Variants of a minibinder against a bacterial sporulation protein

The target is a bacterial sporulation protein: MDRRPCITEIYDLLYRLGVTANYTGFFHAACAVSLCAEQPDRLLLVTKWLYPEVAKQYNTNWKAVERNLRTVGCIIWRENRPLLEQLARRSLDRRPCTAQLLAILSAGLLSPLGAAG

We start from this 76-residue minibinder: NNLSRAEHRRFARNLDDSVQQQLQDAKEEGASPKTIRGLKRLIKKQRRLIKGVRTRVDFLRLLAIVHGDLQDIFNN

Structure prediction before any mutation:
Amino acid sequence: MDRRPCITEIYDLLYRLGVTANYTGFFHAACAVSLCAEQPDRLLLVTKWLYPEVAKQYNTNWKAVERNLRTVGCIIWRENRPLLEQLARRSLDRRPCTAQLLAILSAGLLSPLGAAG
Amino acid sequence: NNLSRAEHRRFARNLDDSVQQQLQDAKEEGASPKTIRGLKRLIKKQRRLIKGVRTRVDFLRLLAIVHGDLQDIFNN
């Protein structure tokens, strides 16, 4: 039985990372994270499976989804790199590519940072 | 929650197939010897690391490592 974080948990995480709903990619990122938490294998086929699924839901194309998710990654890197690194459980030498970003966010939501820890 | 034995086998197979396909594509496209060596090292690394994966979260964290390594391999 697959576990999936509820959408409000995803929105809260994105807000804490500095991404707000006025950015086009906010909803794309939340959808992508939900899909990856449900079935992580989507991260092995991002351009052929994950991004097209998101694009279908938002009546756009997979390249637009990828571009918007890249912008979300840039925002997070600028606004709250420390929290991103906490979610990744490691320091990051460079801004993660979109697939790495989604893996980090999905893992962080399924294994939240402990209370006081 | 721990992955079932079947889920673990599926994740391991799919990940291995993905990185092996990237190695094969790189060879067919004439990638540098450095890129080919990097991909071969990544195949060995993920095969080792998958043995310690017990949960869906563990697998997602392994995927974050793999995608970071792929980024490094193809950007050098």
């Amino acid at each position: 039985m697959d576990r999936r974080p509820c959408i409000t948990e995803i929105y809260d995480l994105l807000y804490r990372l500095g991404v707000t709903a006025n950015y086009t990619g906010f909803f794309h990122a939340a959808c992508a994270v939900s899909l990856c938490a449900e079935q992580p294998d989507r991260l092995l086929l991002v351009t052929k499976w994950l991004y097209p699924e998101v694009a279908k839901q938002y009546n756009t194309n997979w390249k637009a989804v990828e571009r918007n998710l890249r912008t979300v990654g840039c925002i997070i890197w600028r606004e709250n790199r420390p929290l991103l690194e906490q979610l990744a459980r490691r320091s990051l030498d460079r801004r993660p590519c979109t697939a790495q970003l989604l893996a980090i966010l999905s893992a962080g939501l399924l294994s939240p940072l402990g209370a006081a820890g | 929650n721990n992955l079932s034995r079947a889920e673990h086998r599926r994740f391991a197979r799919n990940l291995d197939d993905s990185v092996q396909q990237q190695l094969q594509d790189a060879k067919e496209e004439g990638a540098s010897p450095k890129t080919i060596r990097g991909l071969k090292r990544l195949i060995k690394k993920q095969r080792r690391l998958i043995k310690g994966v017990r949960t869906r979260v563990d697998f997602l964290r392994l995927l974050a490592i793999v995608h970071g390594d792929l980024q490094d391999i193809f950007n050098n």

Every structure and outcome here is a computational prediction, and none is a measurement.

Step 1. We begin with F59H in the binder's third helix, where Phe59 rests against the target's Pro40. Predicted affinity falls relative to the starting design, which remains our reference, the best design so far. Histidine still reaches Pro40, so perhaps its smaller, more polar ring simply makes a poorer version of that contact.

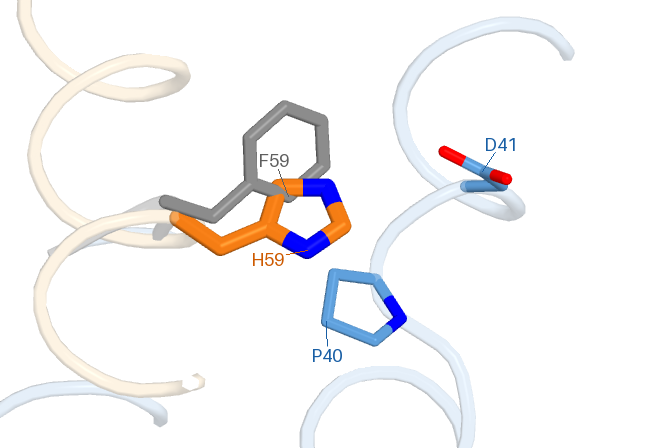
F59H beside target Pro40 and Asp41, with the old side chain gray, the new one orange and target residues blue. Here and below, any dashes link polar atoms that lie close in one sampled model; the text goes by what most predictions agree on, which may be fewer bonds.

Step 2. One turn along that helix, L63M replaces a leucine nestled among the target's Pro40, Leu43 and Leu44. Predicted affinity is about the same, and we keep leucine. Methionine lets go of Pro40 but holds both target leucines, apparently an adequate hydrophobic substitute.

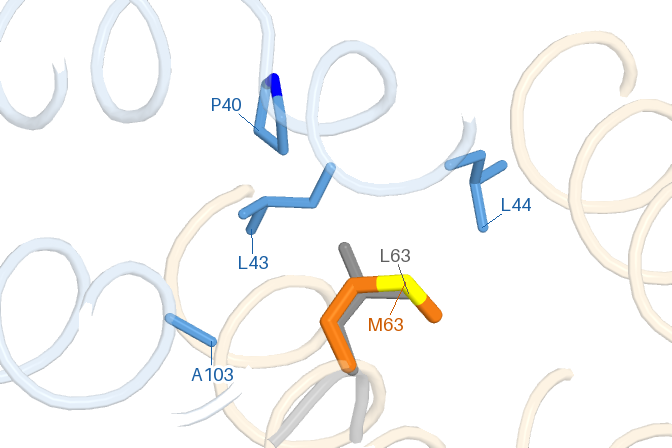
L63M with target Pro40, Leu43, Leu44 and Ala103.

Step 3. Near the end of the third helix, Asp72 forms a salt bridge with the target's Arg94, and D72E lengthens it by one carbon. The calculation is indifferent, so aspartate stays. Glutamate carries the same charge and makes the same bridge.

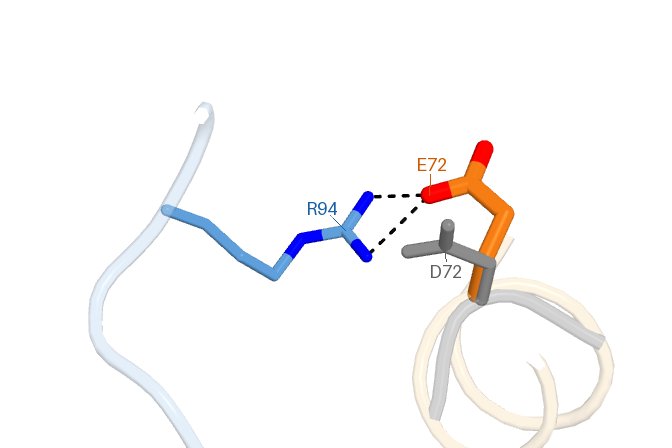
D72E next to target Arg94.

Step 4. We cross to the first helix for N14R. Asn14 lies against the target's Asp41 and hydrogen bonds to it. Predicted affinity rises, and N14R joins the reference. Arginine keeps the packing and forms a salt bridge with Asp41. That charge pairing probably outweighs the contacts lost elsewhere, between binder Ser18 and target Leu44 and between binder Leu63 and target Pro40.

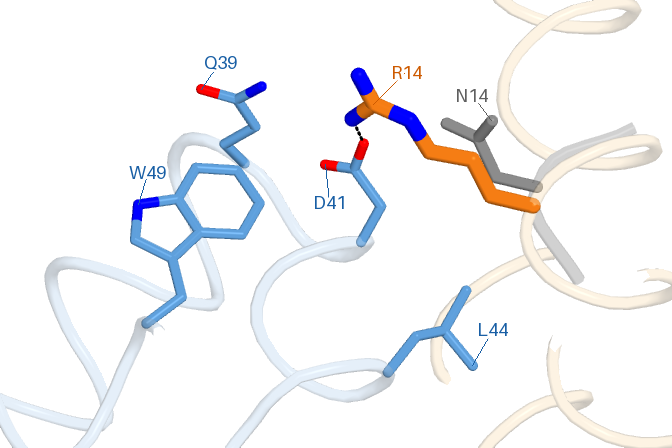
N14R with target Gln39, Asp41, Leu44 and Trp49.

Step 5. At the tip of the third helix, N75S changes an asparagine that only grazes the target's Arg94. The predicted effect is neutral, and the reference stands. Serine gains a hydrogen bond to Arg94, but at the edge of an interface, competition from water may leave such a bond worth little.

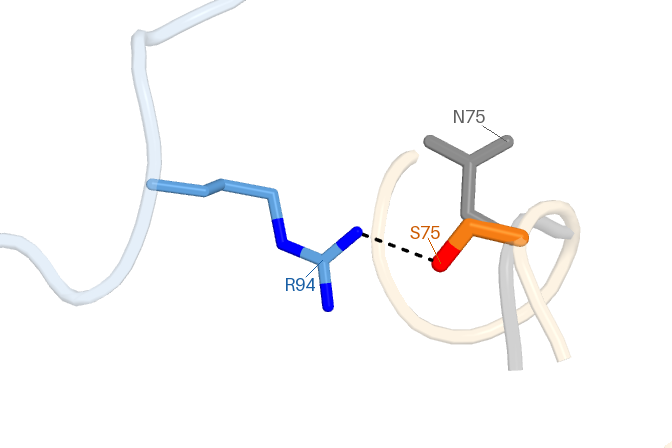
N75S next to target Arg94.

Step 6. Now consider Q71R, a turn back. Gln71 lies along the target's Arg94 and Cys97 and hydrogen bonds to the backbone of Arg95 and Cys97. This variant is expected to be a weaker binder, so we set it aside. Arginine keeps the Arg95 bond but loses Cys97, and it brings positive charge close to Arg94 and Arg95. Both the lost contact and the repulsion plausibly contribute.

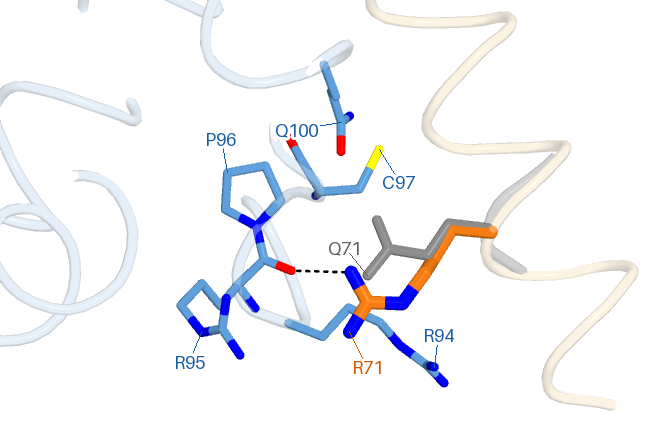
Q71R with target Arg94, Arg95, Pro96 and Cys97.

Step 7. We return to binder position 59 with F59Q. In the current reference, the phenylalanine touches the target's Pro40 and Asp41. The edit is favored by the calculation and is carried forward alongside N14R. Glutamine touches only Pro40, while binder Phe11 shifts from target Pro40 to Leu44, and binder Arg56 gains hydrogen bonds to the target backbone at Arg3 and Ala37. A slim, flexible side chain may let these neighbours settle better than a rigid ring does.

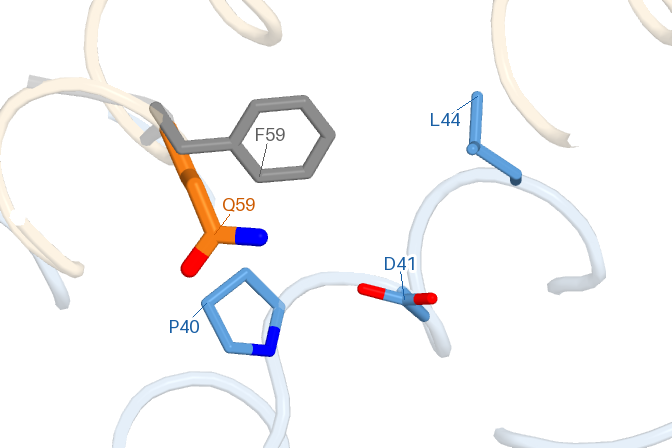
F59Q with target Pro40, Asp41 and Leu44.

Step 8. In the middle of the third helix, A64L enlarges an alanine whose backbone hydrogen bonds to the target's Gln100. The predicted effect is negative, and alanine stays. Leucine reaches the target's Ala88, Gln100 and Ile104, but binder Gln71 loses its bonds to the backbone of target Arg95 and Cys97. The extra bulk seems to nudge the helix away from that loop.

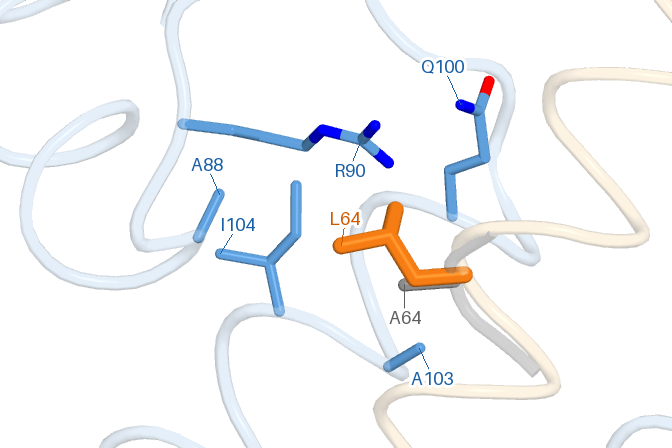
A64L with target Ala88, Gln100 and Ile104.

Step 9. Next comes R61Y, on the same helix. Arg61 hydrogen bonds to the backbone of the target's Leu87 and contacts its Ala107 and like-charged Arg89. Predicted affinity hardly moves, and we retain arginine. Tyrosine preserves those contacts without the charge, touches target Ala88 and hydrogen bonds to Arg89, while binder Phe11 slips off target Leu44. The contacts do not clearly explain why no gain follows.

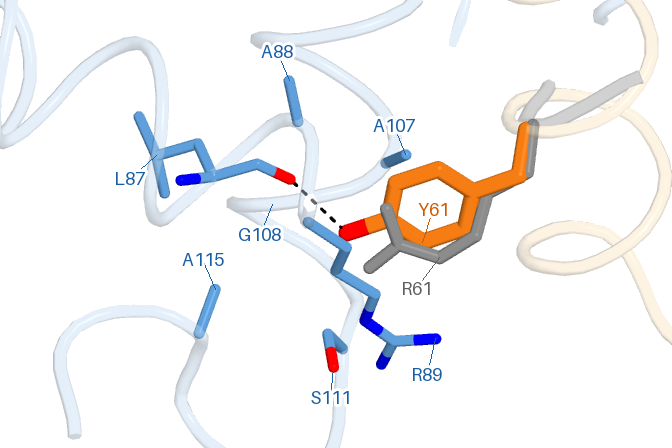
R61Y with target Leu87, Ala88, Arg89 and Ala107.

Step 10. Q59Y puts tyrosine in place of the glutamine that leans on the target's Pro40. Predicted affinity falls sharply, so glutamine remains. Tyrosine touches Pro40 and even hydrogen bonds to target Asp41, but its surroundings rearrange. Binder Phe11 returns to Pro40, both it and binder Leu15 leave target Leu44 as binder Ser18 moves in, and binder Arg56 loses its bond to target Arg3. The likely problem is a large ring displacing its neighbours.

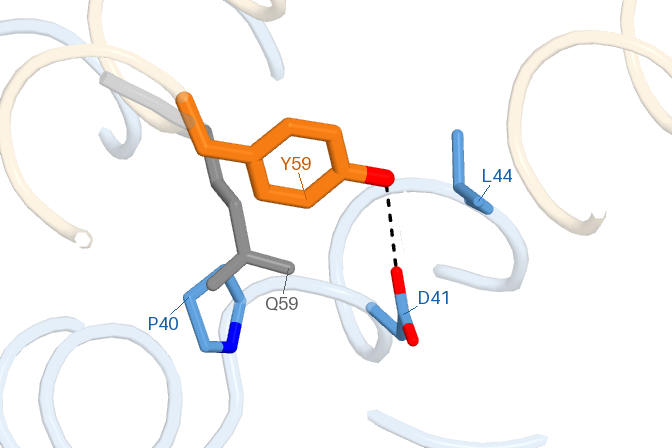
Q59Y with target Pro40, Asp41 and Leu44.

Step 11. Next door, L60E swaps in glutamate for a leucine seated against the target's Pro40, Ser106 and Ala107. The edit is strongly disfavored by the calculation, and we discard it. Glutamate touches the very same residues, though binder Arg56 loses its bond to target Arg3. The main cost is probably stripping water from a charge in a largely nonpolar site, with no positive partner to compensate.

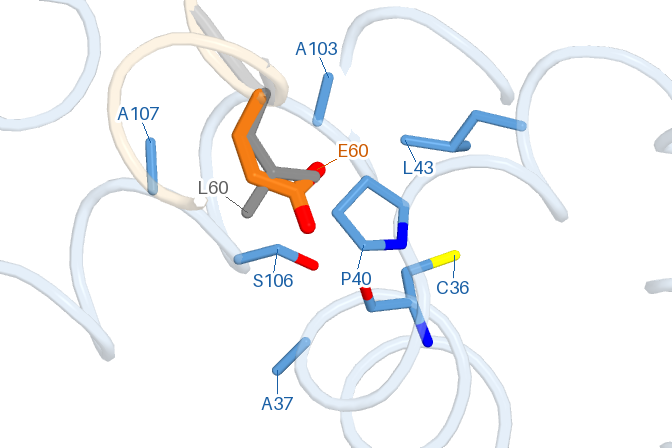
L60E with target Pro40, Leu43, Ser106 and Ala107.

Step 12. Early in the third helix, V57L extends a valine that meets the target's Leu110 and Ser111. We see no real change in predicted affinity and keep valine. Leucine contacts target Ala107 instead, binder Leu60 picks up Leu110, and binder Arg61 loses target Leu87 and Ala107. It looks like a roughly even trade.

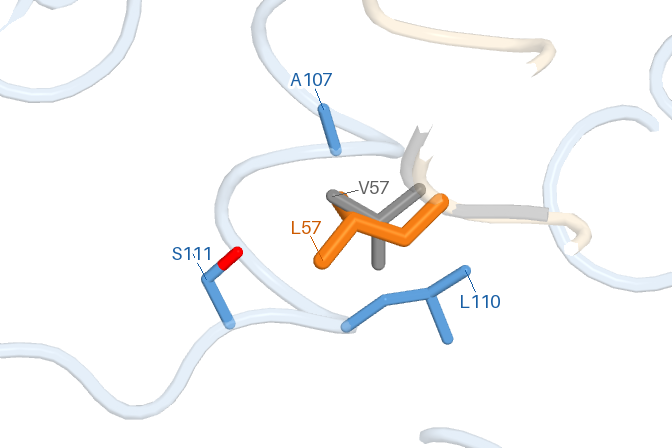
V57L with target Ala107, Leu110 and Ser111.

Step 13. Its neighbour is the site of R56Y. Arg56 forms a salt bridge with the target's Asp2, rests on its Pro40 and hydrogen bonds to its backbone at Arg3 and Ala37. The variant is expected to be a much weaker binder, so arginine stays. Tyrosine retains only Arg3 as a partner, through packing and a hydrogen bond. A neutral ring presumably cannot replace a charged group that donates hydrogen bonds in several directions.

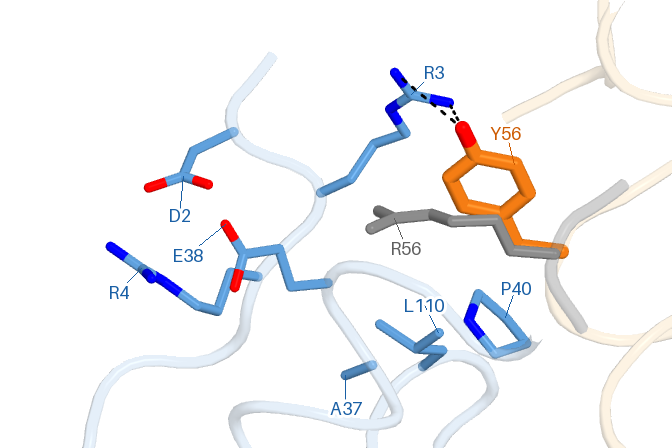
R56Y with target Asp2, Arg3, Ala37 and Pro40.

Step 14. With D72I, a branched hydrophobic residue replaces the aspartate paired with the target's Arg94. Predicted affinity holds steady, and the reference is unchanged. Isoleucine merely brushes Arg94, which suggests that the salt bridge contributes little overall.

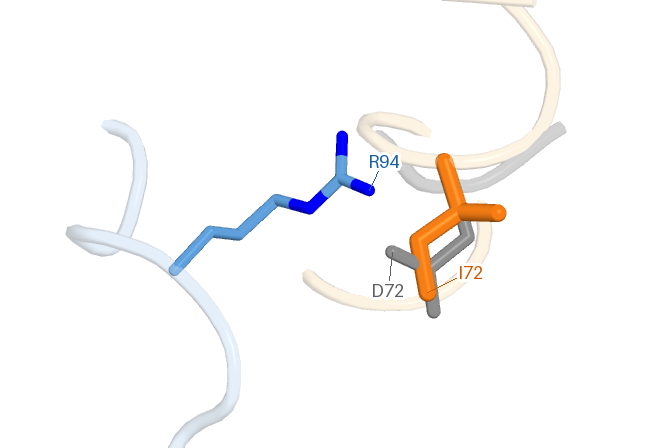
D72I next to target Arg94.

Step 15. L63W brings tryptophan to the spot where binder Leu63 meets the target's Pro40, Leu43 and Leu44. The predicted effect is strongly negative, and we keep leucine. Tryptophan holds those partners and adds a hydrogen bond to the Pro40 backbone. In the binder's first helix, however, Phe11 and Leu15 lose target Leu44, and Arg14 no longer packs against target Asp41. The double ring may be wedging that helix away.

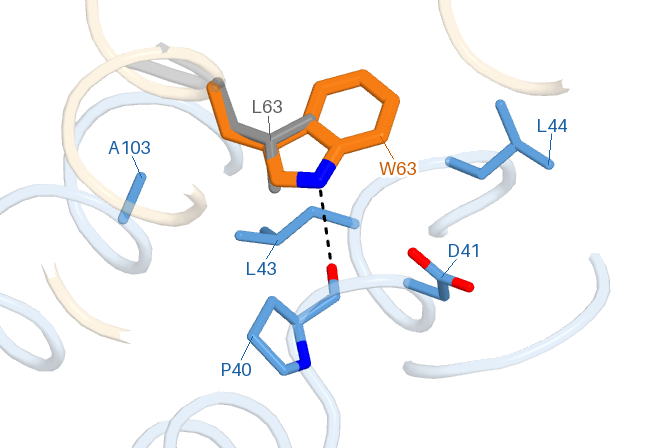
L63W with target Pro40, Asp41, Leu43 and Leu44.

Step 16. Q59G removes the side chain with which binder Gln59 touches the target's Pro40. The calculation disfavors the edit, and we leave it behind. Glycine makes no lasting contact with the target, and binder Phe11 loses target Leu44. Some side chain seems useful here, and glycine may also loosen the helix.

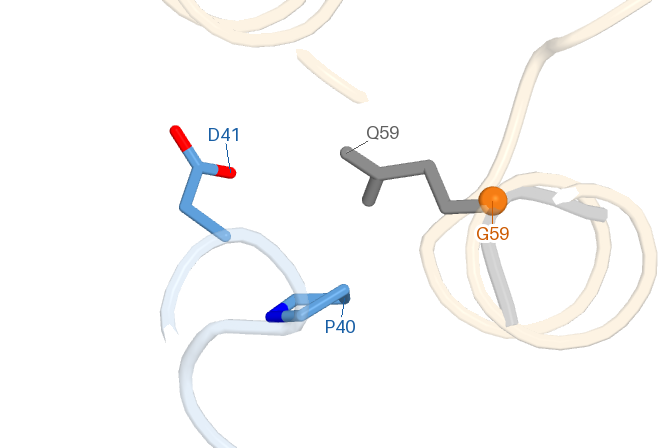
Q59G beside target Pro40 and Asp41.

Step 17. L63F offers a phenyl ring to the patch that binder Leu63 covers, the target's Pro40, Leu43 and Leu44. Predicted affinity is level with the reference, which stands. Phenylalanine covers the same patch plus target Asp41, and binder Arg14 gains contact with Leu44 as binder Phe11 loses it. Evidently the site can fit a single ring more easily than tryptophan's double one.

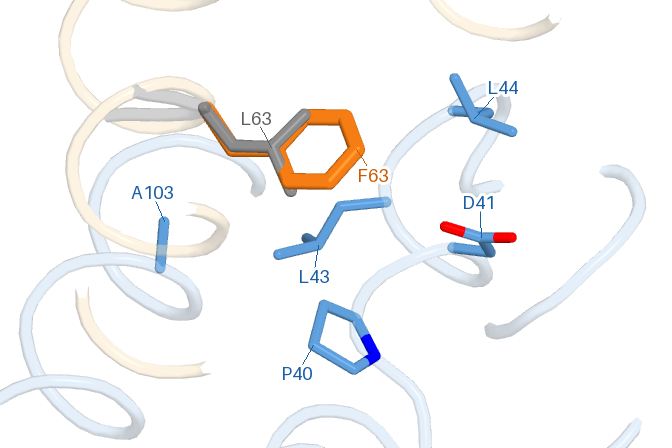
L63F with target Pro40, Asp41, Leu43 and Leu44.

Step 18. D72S trades the aspartate that bridges to the target's Arg94 for a small, uncharged polar residue. The calculation has no clear preference, so aspartate remains. Serine scarcely reaches Arg94, again implying that this charge pair is dispensable.

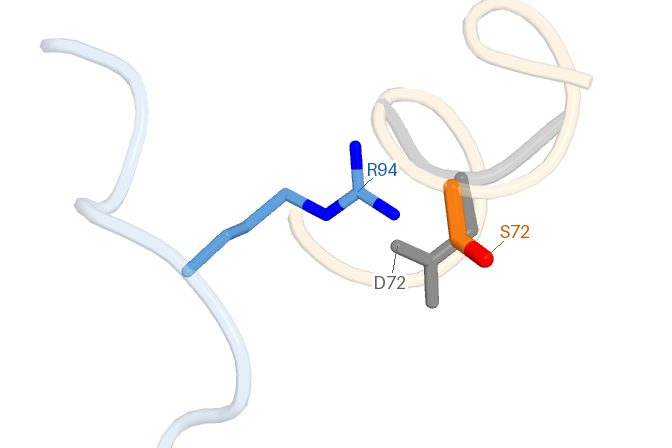
D72S next to target Arg94.

Step 19. D72L replaces that same aspartate, the salt-bridge partner of target Arg94, with leucine. The variant is expected to bind about as well as the reference, which we keep. Leucine lies against Arg94 with no charge pairing, consistent with a tolerant position at the rim.

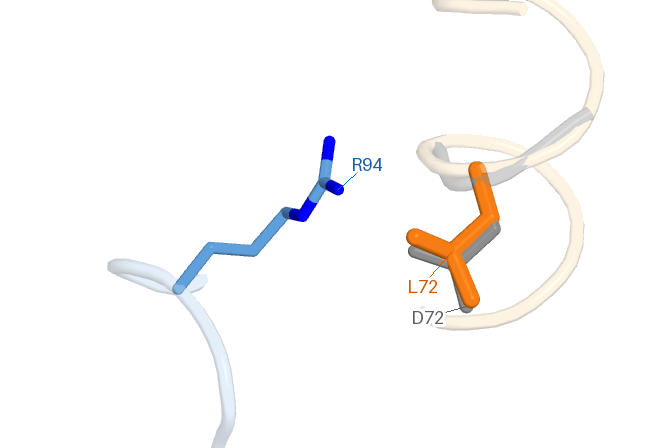
D72L next to target Arg94.

The best design in the series carries N14R and F59Q. Its interface is confidently modelled, and it is expected to be a much stronger binder than the start.

Here is its sequence: NNLSRAEHRRFARRLDDSVQQQLQDAKEEGASPKTIRGLKRLIKKQRRLIKGVRTRVDQLRLLAIVHGDLQDIFNN

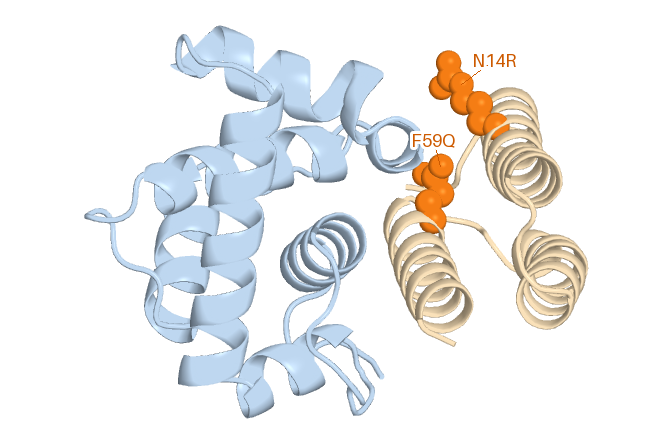
The whole final complex, with the target pale blue, the binder pale orange and the side chains changed by N14R and F59Q as orange spheres.

So what does this target want from a binder? The predictions favor a hydrophobic centre on the third helix, with Leu60 against the target's Pro40, Ser106 and Ala107, and leucine, methionine or phenylalanine at binder position 63 over the target's Leu43 and Leu44. Around that centre, they favor arginines at binder positions 14 and 56, paired with the target's Asp41 and Asp2 respectively. Glutamine is preferred at binder position 71, where it bonds to the backbone of a positively charged target loop, and at 59, where it touches Pro40 and seems to leave its neighbours room.

The calculation argues against a negative charge at binder position 60, a positive one at 71, and giving up Arg56 for tyrosine. It also disfavors rings or glycine at 59, tryptophan at 63 and leucine in place of Ala64, and several of these edits add a local contact while costing others nearby. Binder positions 57, 61 and 75 each tolerate the one alternative tried, and position 72 accepts acidic, polar and hydrophobic side chains with little change in predicted affinity.